Scientist: The target is nickel superoxide dismutase from Colwellia: MLYNIIAKLDKKLHFPVVMAHCDIPCKIYDPINAQISALTIIRMVDLLNELKAKASLTLDDQAQFIRLVNQKESHGIKVKEEIGVIWGDYIKTTQLTLYPELHTLVHNIMLASSQAKQHISRESAQTLLQQVNRFAEIFWATKQVTTFTAICPYPPAEPVIYPNLQA

The starting nanobody, numbered sequentially along its chain, is: EVQLQESGGGLVQAGGSLRLSCAASGSSVSDNDFGWYRQAPGKQREVVAVIGAGGKIRYVDSVKGRFTISRDNAKNTVYLQMNSLKPEDTAVYYCNVDDTRYGGYEEWGKGTLVTVSS

This is the structural model for those sequences.
């Protein structure tokens, strides 16, 4: 009953696709959003450290500090969400057998994301990126796509696993 | 849509051999991850052998050295060669495919019975 009412309203009101009750599987899986979110956390830490290096903080600086912490928190949540979708929806029985380390890796990503959210620590954020990169490497291996490591061409300029999609 | 048809099961005496076949349609066996699983009466389904699209292979310890998983791209078929069969290998054997092209999809065959008599 409630689903039918929401479906009728969605047709009339063009509800955003982000709503939790979307019943169409999109089947679009890519680790890039998790990788970008981990990179964003490192960038937030770098900007927070720049503020900490100032001799005194103005009220505008203090407001900026709060905005940076909030962004770091939200991107830690986004890493968990993006990894959870691929792990929960894309990865199936035989793939878990081929990559028996995968459940432990995902759990470690969840723990590392919590650490990166709760602390202003470049080491914690880099550990998260390394684990997300390993997950991305496994994902592309399931698609028979080779990967390579390169320094991302934007801040924070960290190593990222990229898929080799050239023909 | 991938469809799976197992064959090659039957009755065999201990020490004998069988080859199971899993014919796939709707997708190439080289593009997907395949596995053989088995379920003995009163037991949970367990992995036997898996072969990934990239060629990665894993076996459960109890079958290493006796069973071989392979694929034949020309016949679009995955095989399980079972040698030195034991009564403990008696089970229904199922083929499984994990779709790597679109993701989030797996399919199971209906199973083929293997009975190993002592």

All structures and outcomes here are computational predictions, not measurements.

If I introduce D98N, does predicted binding go down?

Colleague: No, it goes up, and this variant becomes the template. In CDR3, both side chains pack against target K92, T94 and Q95 and hydrogen-bond to the backbone of the latter two. The one addition is a hydrogen bond from binder Y37 to target T97. A neutral amide, which can donate hydrogen bonds as well as accept them, may suit this site better than a carboxylate.

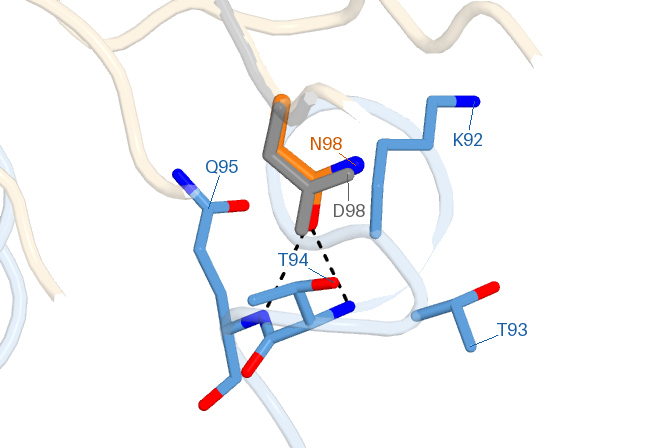
D98N beside target K92, T93, T94 and Q95, with the old side chain in gray, the new one in orange and target residues in blue. Only one of the repeated predictions is pictured each time, with dashes for its possible hydrogen bonds; the text follows the consensus of the predictions, so the two can differ.

Scientist: Is the F34S+R58Q variant expected to bind worse?

Colleague: Yes, worse. R58 in CDR2 hydrogen-bonds to the backbone of target T97 and packs against L98 and P100, whereas the shorter glutamine only grazes them. CDR1 position 34 brushes target T94 either way. Binder D33 gains packing on T94, but binder N98 loses its hold on T94 and Q95. Either change could be responsible.

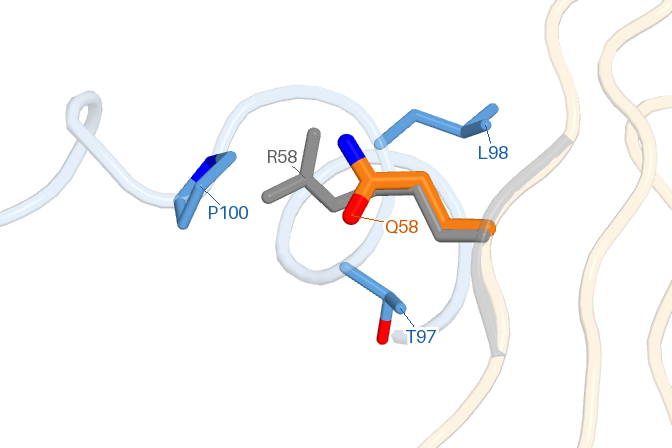
R58Q with target T97, L98 and P100.

Scientist: What is the net effect of F34V alone?

Colleague: A large predicted loss, with no reliable pose for the complex. F34 hardly touches target T94, so its contacts don't explain this.

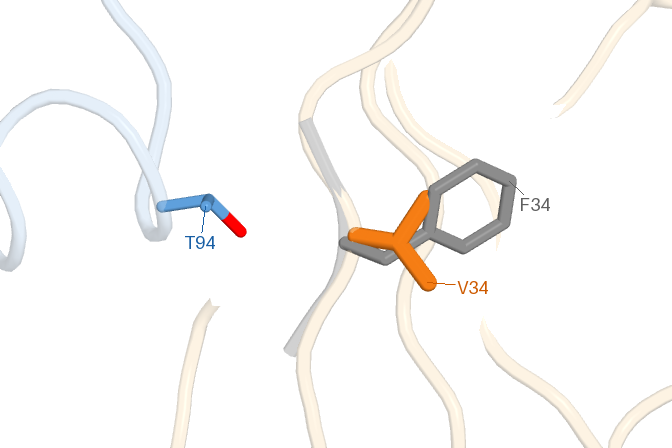
F34V with target T94.

Scientist: After R101Y, does the binder attach better in the prediction?

Colleague: No, about as before, so R101 stays. This CDR3 position hydrogen-bonds to target K143 through its own backbone, which tyrosine does as readily as arginine.

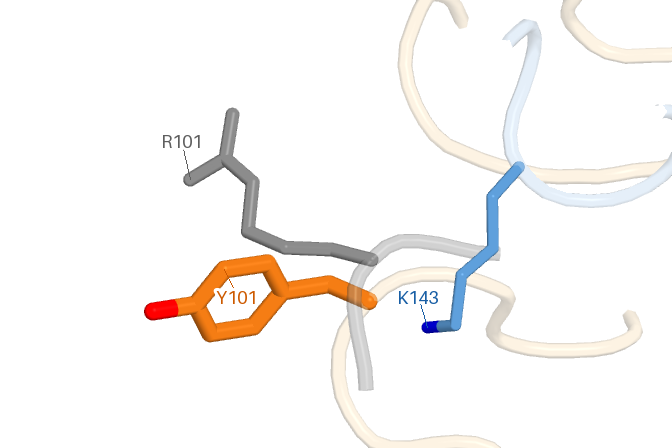
R101Y with target K143.

Scientist: Should G52F go into an affinity-maturation round?

Colleague: No, it is predicted to undermine binding badly, and no dependable pose emerges. G52 in CDR2 lies just within reach of target L98. There may be no room for a phenyl ring, or the loop may need glycine's flexibility.

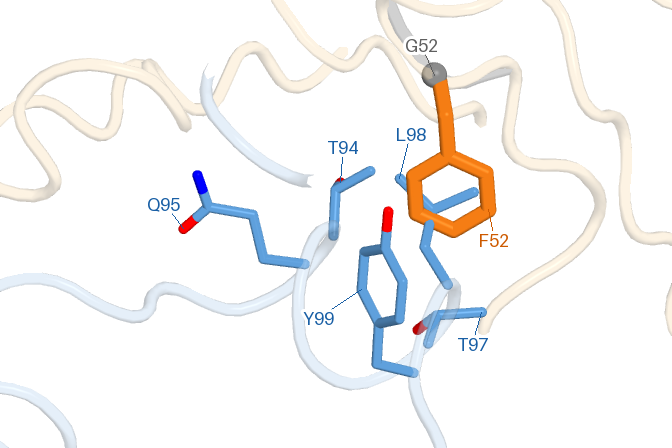
G52F laid onto the earlier design's pose, near target T94, Q95, T97, L98 and Y99.

Scientist: If I introduce T100S+Y105I, does modelled binding drop?

Colleague: No, it holds steady, and the template is unchanged. Both positions are in CDR3. Serine keeps the backbone hydrogen bond to target K143 but gives up threonine's packing on T142. Y105 skims target K92, and isoleucine skims K27 and K92. Neither original side chain looks essential.

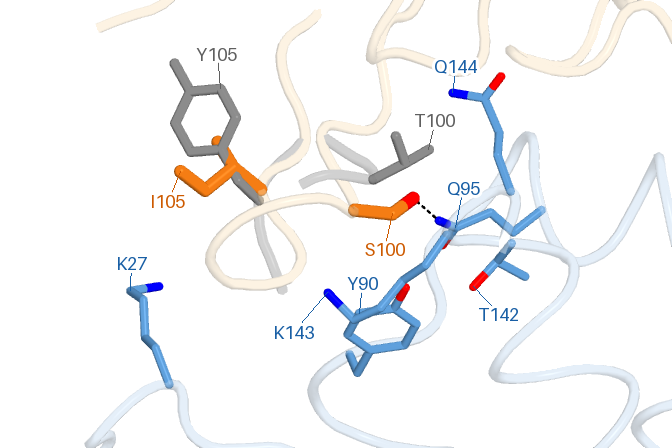
T100S+Y105I among target K27, Y90, Q95, T142, K143 and Q144.

Scientist: Is the E106N variant going to bind worse?

Colleague: Yes, far worse by prediction, with no convincing placement on the target. E106 in CDR3 packs against target K92 and hydrogen-bonds to both the backbone and side chain of T93. Asparagine is shorter and uncharged, so it probably cannot reproduce that anchor.

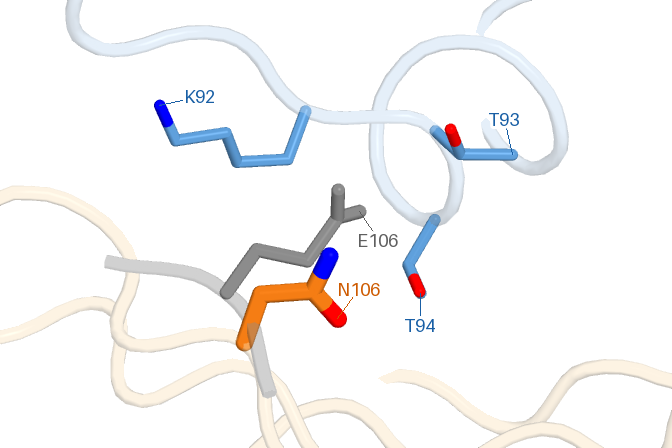
E106N with target K92, T93 and T94.

Scientist: What does S30N+T100Q do to binding overall?

Colleague: It gives a predicted net loss. In CDR1, the light touch of S30 on target Q144 disappears. Binder Q100 keeps the backbone bond to target K143 but not the packing on T142. Serine gave up that packing too without evident cost, so glutamine's bulk or the change at 30 may matter more.

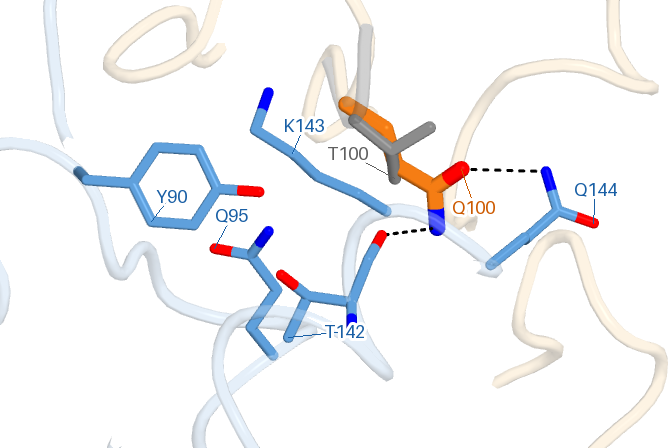
T100Q among target Y90, Q95, T142, K143 and Q144.

Scientist: Does the binder attach better after F34V+G103A?

Colleague: No, it is predicted to attach far less well, and the pose is uncertain. F34 sits lightly against target T94, and G103 in CDR3 against target K27, Y29 and Y90. F34V alone does similar damage on this template, so this says little about the alanine.

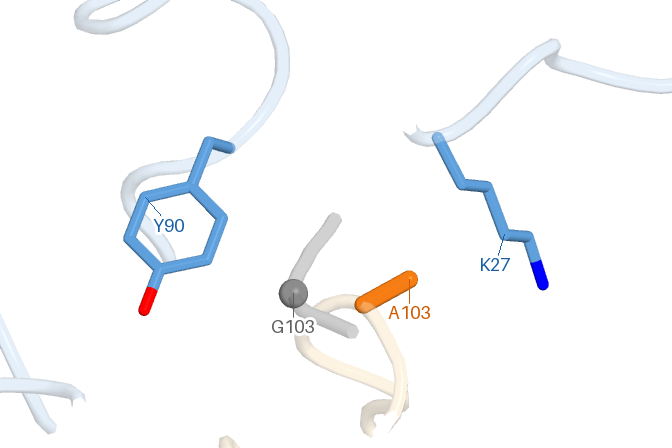
G103A with target K27 and Y90.

Scientist: Does F34L+G103I belong in a maturation round?

Colleague: No, it seems to weaken modelled binding severely, again without a trustworthy pose. A branched isoleucine could crowd target K27, Y29 and Y90 where glycine just fits, but the loss of the binder's ring at 34 is an equally possible cause.

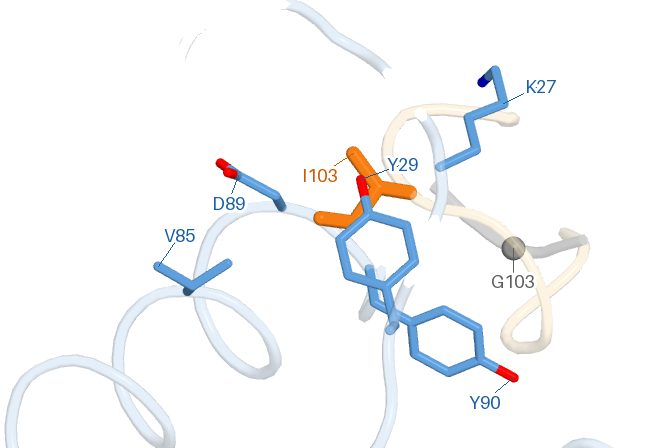
G103I laid onto the earlier design's pose, near target K27, Y29, V85, D89 and Y90.

Scientist: With G104L, does computed binding go down?

Colleague: Yes, sharply, and the binder has no settled pose. The backbone of G104 in CDR3 hydrogen-bonds to target K27 and to the backbone of Y90. Such a close approach probably leaves little space for leucine, or requires a loop shape that favors glycine.

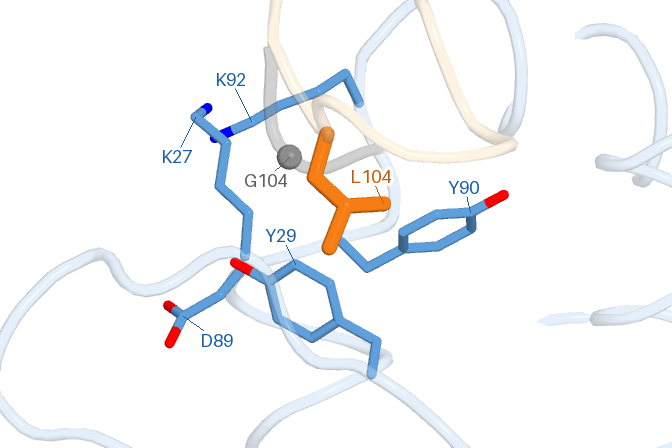
G104L laid onto the earlier design's pose, near target K27, Y29, D89, Y90 and K92.

Scientist: Is the G54N+Y105E variant predicted to bind worse?

Colleague: No, better, and it becomes the template. In CDR2, G54 only grazes target Q144, while asparagine packs against it and hydrogen-bonds to Y99 and the backbone of A141. E105 trades tyrosine's faint contact with target K92 for a salt bridge to K27. Both look useful, though their shares can't be separated.

Elsewhere, binder D33 moves from target L98 to hydrogen-bond with T94, and binder R58 gains packing on T97. Binder Y37 and K56 lose their hydrogen bonds to target T94 and the L98 backbone, respectively.

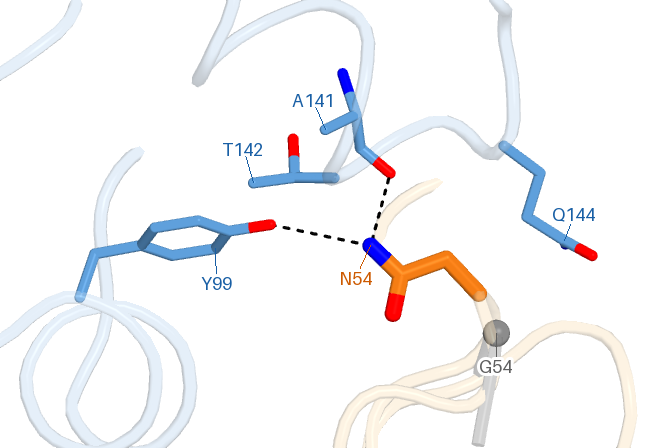
G54N with target Y99, A141, T142 and Q144.

Scientist: What is the net effect of G35N on this template?

Colleague: A large loss in predicted binding, with no credible pose. G35 in CDR1 lies at the edge of contact with target T94. An added side chain may intrude on the space that threonine occupies.

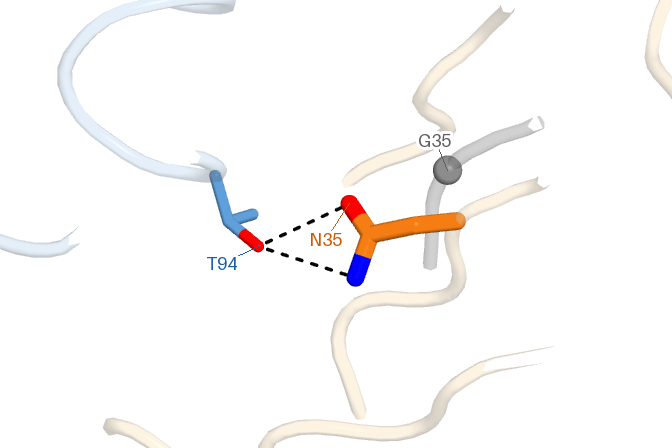
G35N with target T94.

Scientist: Does F34V make the current template attach better?

Colleague: No, it is modelled to attach about as before, and F34 stays. Its faint contact with target T94 vanishes with valine. The heavy penalty seen earlier is absent, perhaps because the template now has more anchors.

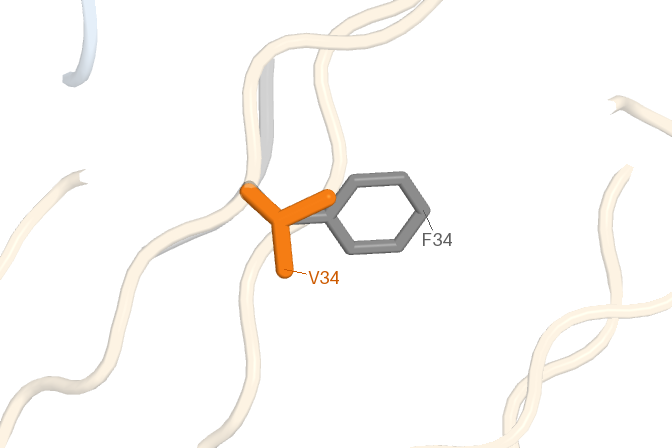
F34V, with no target residue close enough to be drawn.

Scientist: Should Y102D go into affinity maturation?

Colleague: No, the prediction suggests it undermines binding. This CDR3 position only brushes target K27 with either residue, so the new charge earns no salt bridge. Binder D33 switches its hydrogen bond from target T94 to Q95, binder N98 loses its bond to T94, and binder R101 loses its backbone bond to target K143. The tyrosine may help hold the loop in shape.

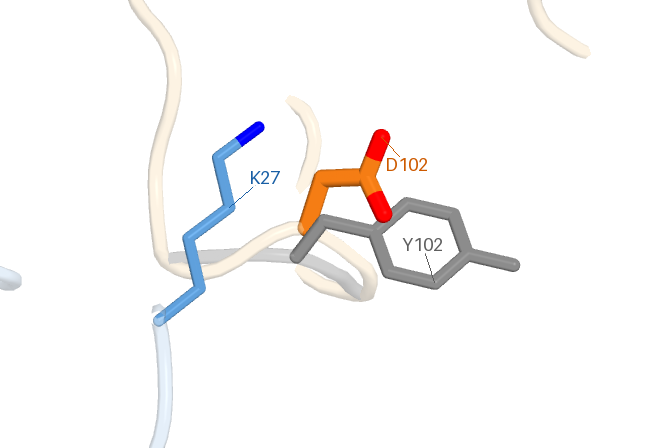
Y102D with target K27.

Scientist: If I revert two positions with N54G+N98D, does binding go down?

Colleague: Yes, predicted binding drops steeply. Glycine gives up the hydrogen bonds to target Y99 and A141 and barely reaches Q144. Binder D98 keeps a bond to target Q95 but loses the one to T94 and the packing on K92. Binder E106 also loses its bond to the target's T93 backbone, and new bonds from binder Y37 and D33 don't make up the difference. This supports the two asparagines as a pair.

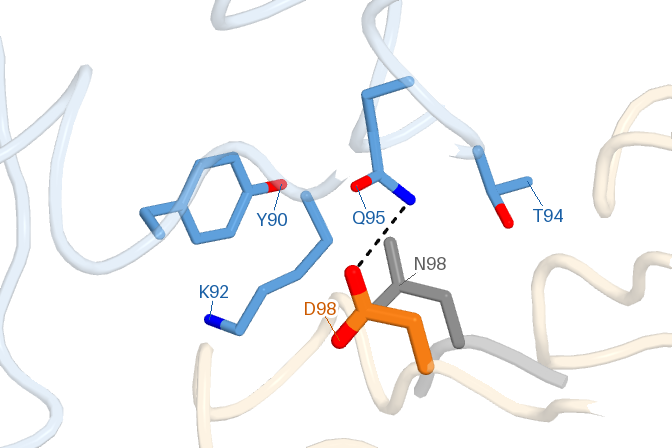
N98D with target Y90, K92, T94 and Q95.

Scientist: Is the V50A variant expected to bind worse?

Colleague: No, better, so it becomes the template. V50 in CDR2 packs against target T94, T97 and L98, and alanine keeps only the last two. Binder Y37 and N96 now hydrogen-bond to T94, while binder D33 leaves it to pack on L98 and binder R58 loses its packing on T97. The smaller side chain may let T94 settle among its polar partners.

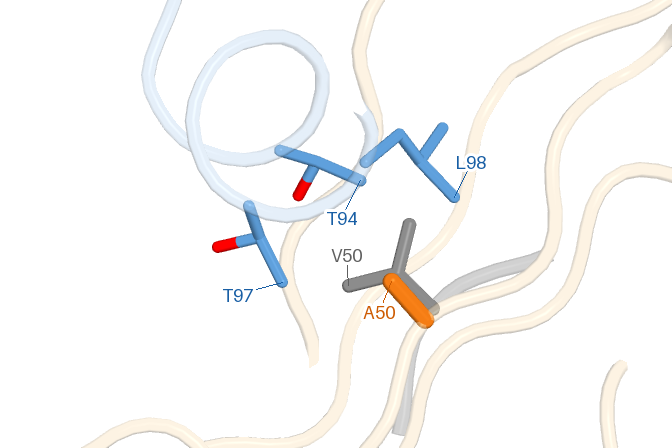
V50A with target T94, T97 and L98.

Scientist: And what is the net effect of F34V with A50 in place?

Colleague: Essentially none in the prediction, so F34 is kept. Either residue just brushes target T94. Binder D33 gains packing on T94, while binder N98 loses its packing there and its bonds to the T94 and Q95 backbone. The contacts don't explain why that costs so little.

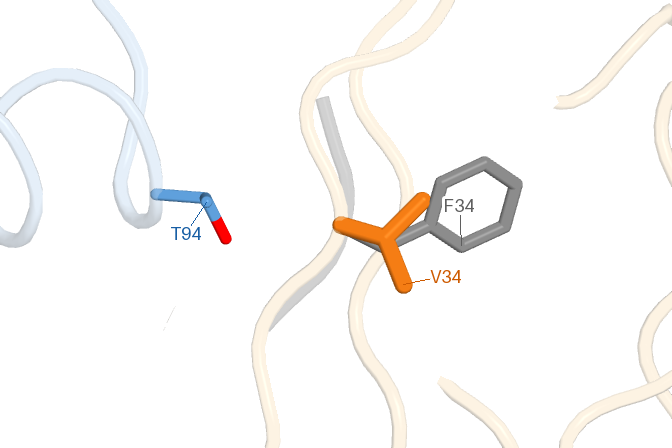
F34V with target T94.

Scientist: Which design comes out best overall?

Colleague: The one carrying V50A+G54N+D98N+Y105E. It is predicted to bind far better than the start, although its modelled interface is only moderately certain. Its sequence is: EVQLQESGGGLVQAGGSLRLSCAASGSSVSDNDFGWYRQAPGKQREVVAAIGANGKIRYVDSVKGRFTISRDNAKNTVYLQMNSLKPEDTAVYYCNVNDTRYGGEEEWGKGTLVTVSS

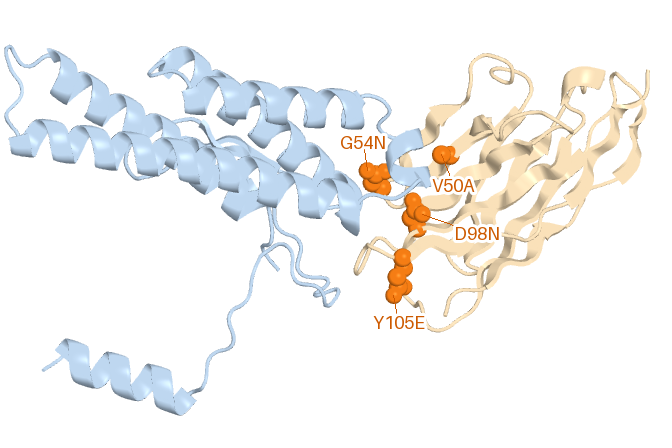
The final complex, with the target in pale blue, the binder in pale orange and side chains that differ from the start as orange spheres.

Scientist: So what does this target want from a binder?

Colleague: The predictions favor polar partners for the target's stretch from K92 to Q95. Binder Y37, N96 and a neutral N98 hydrogen-bond around T94, and the long, acidic E106 holds K92 and T93, with framework W108 also packing on T93. Against target T97 and L98, they favor modest hydrophobic side chains, binder V47 and A50, with the long K56 and R58 reaching on to Y99 and P100.

At the edges, they favor binder N54 bridging target Y99 and A141, together with E105. Its salt bridge to target K27 is not among the final design's contacts, so that role is less certain. Binder positions 100 and 101 meet target K143 through their backbone and tolerate some substitution.

They disfavor adding bulk at binder glycines 35, 52 and 104, and possibly 103, as well as replacing E106 with asparagine or Y102 with aspartate. F34 is safest left alone, since valine there is tolerated only in the later templates and brings no predicted gain.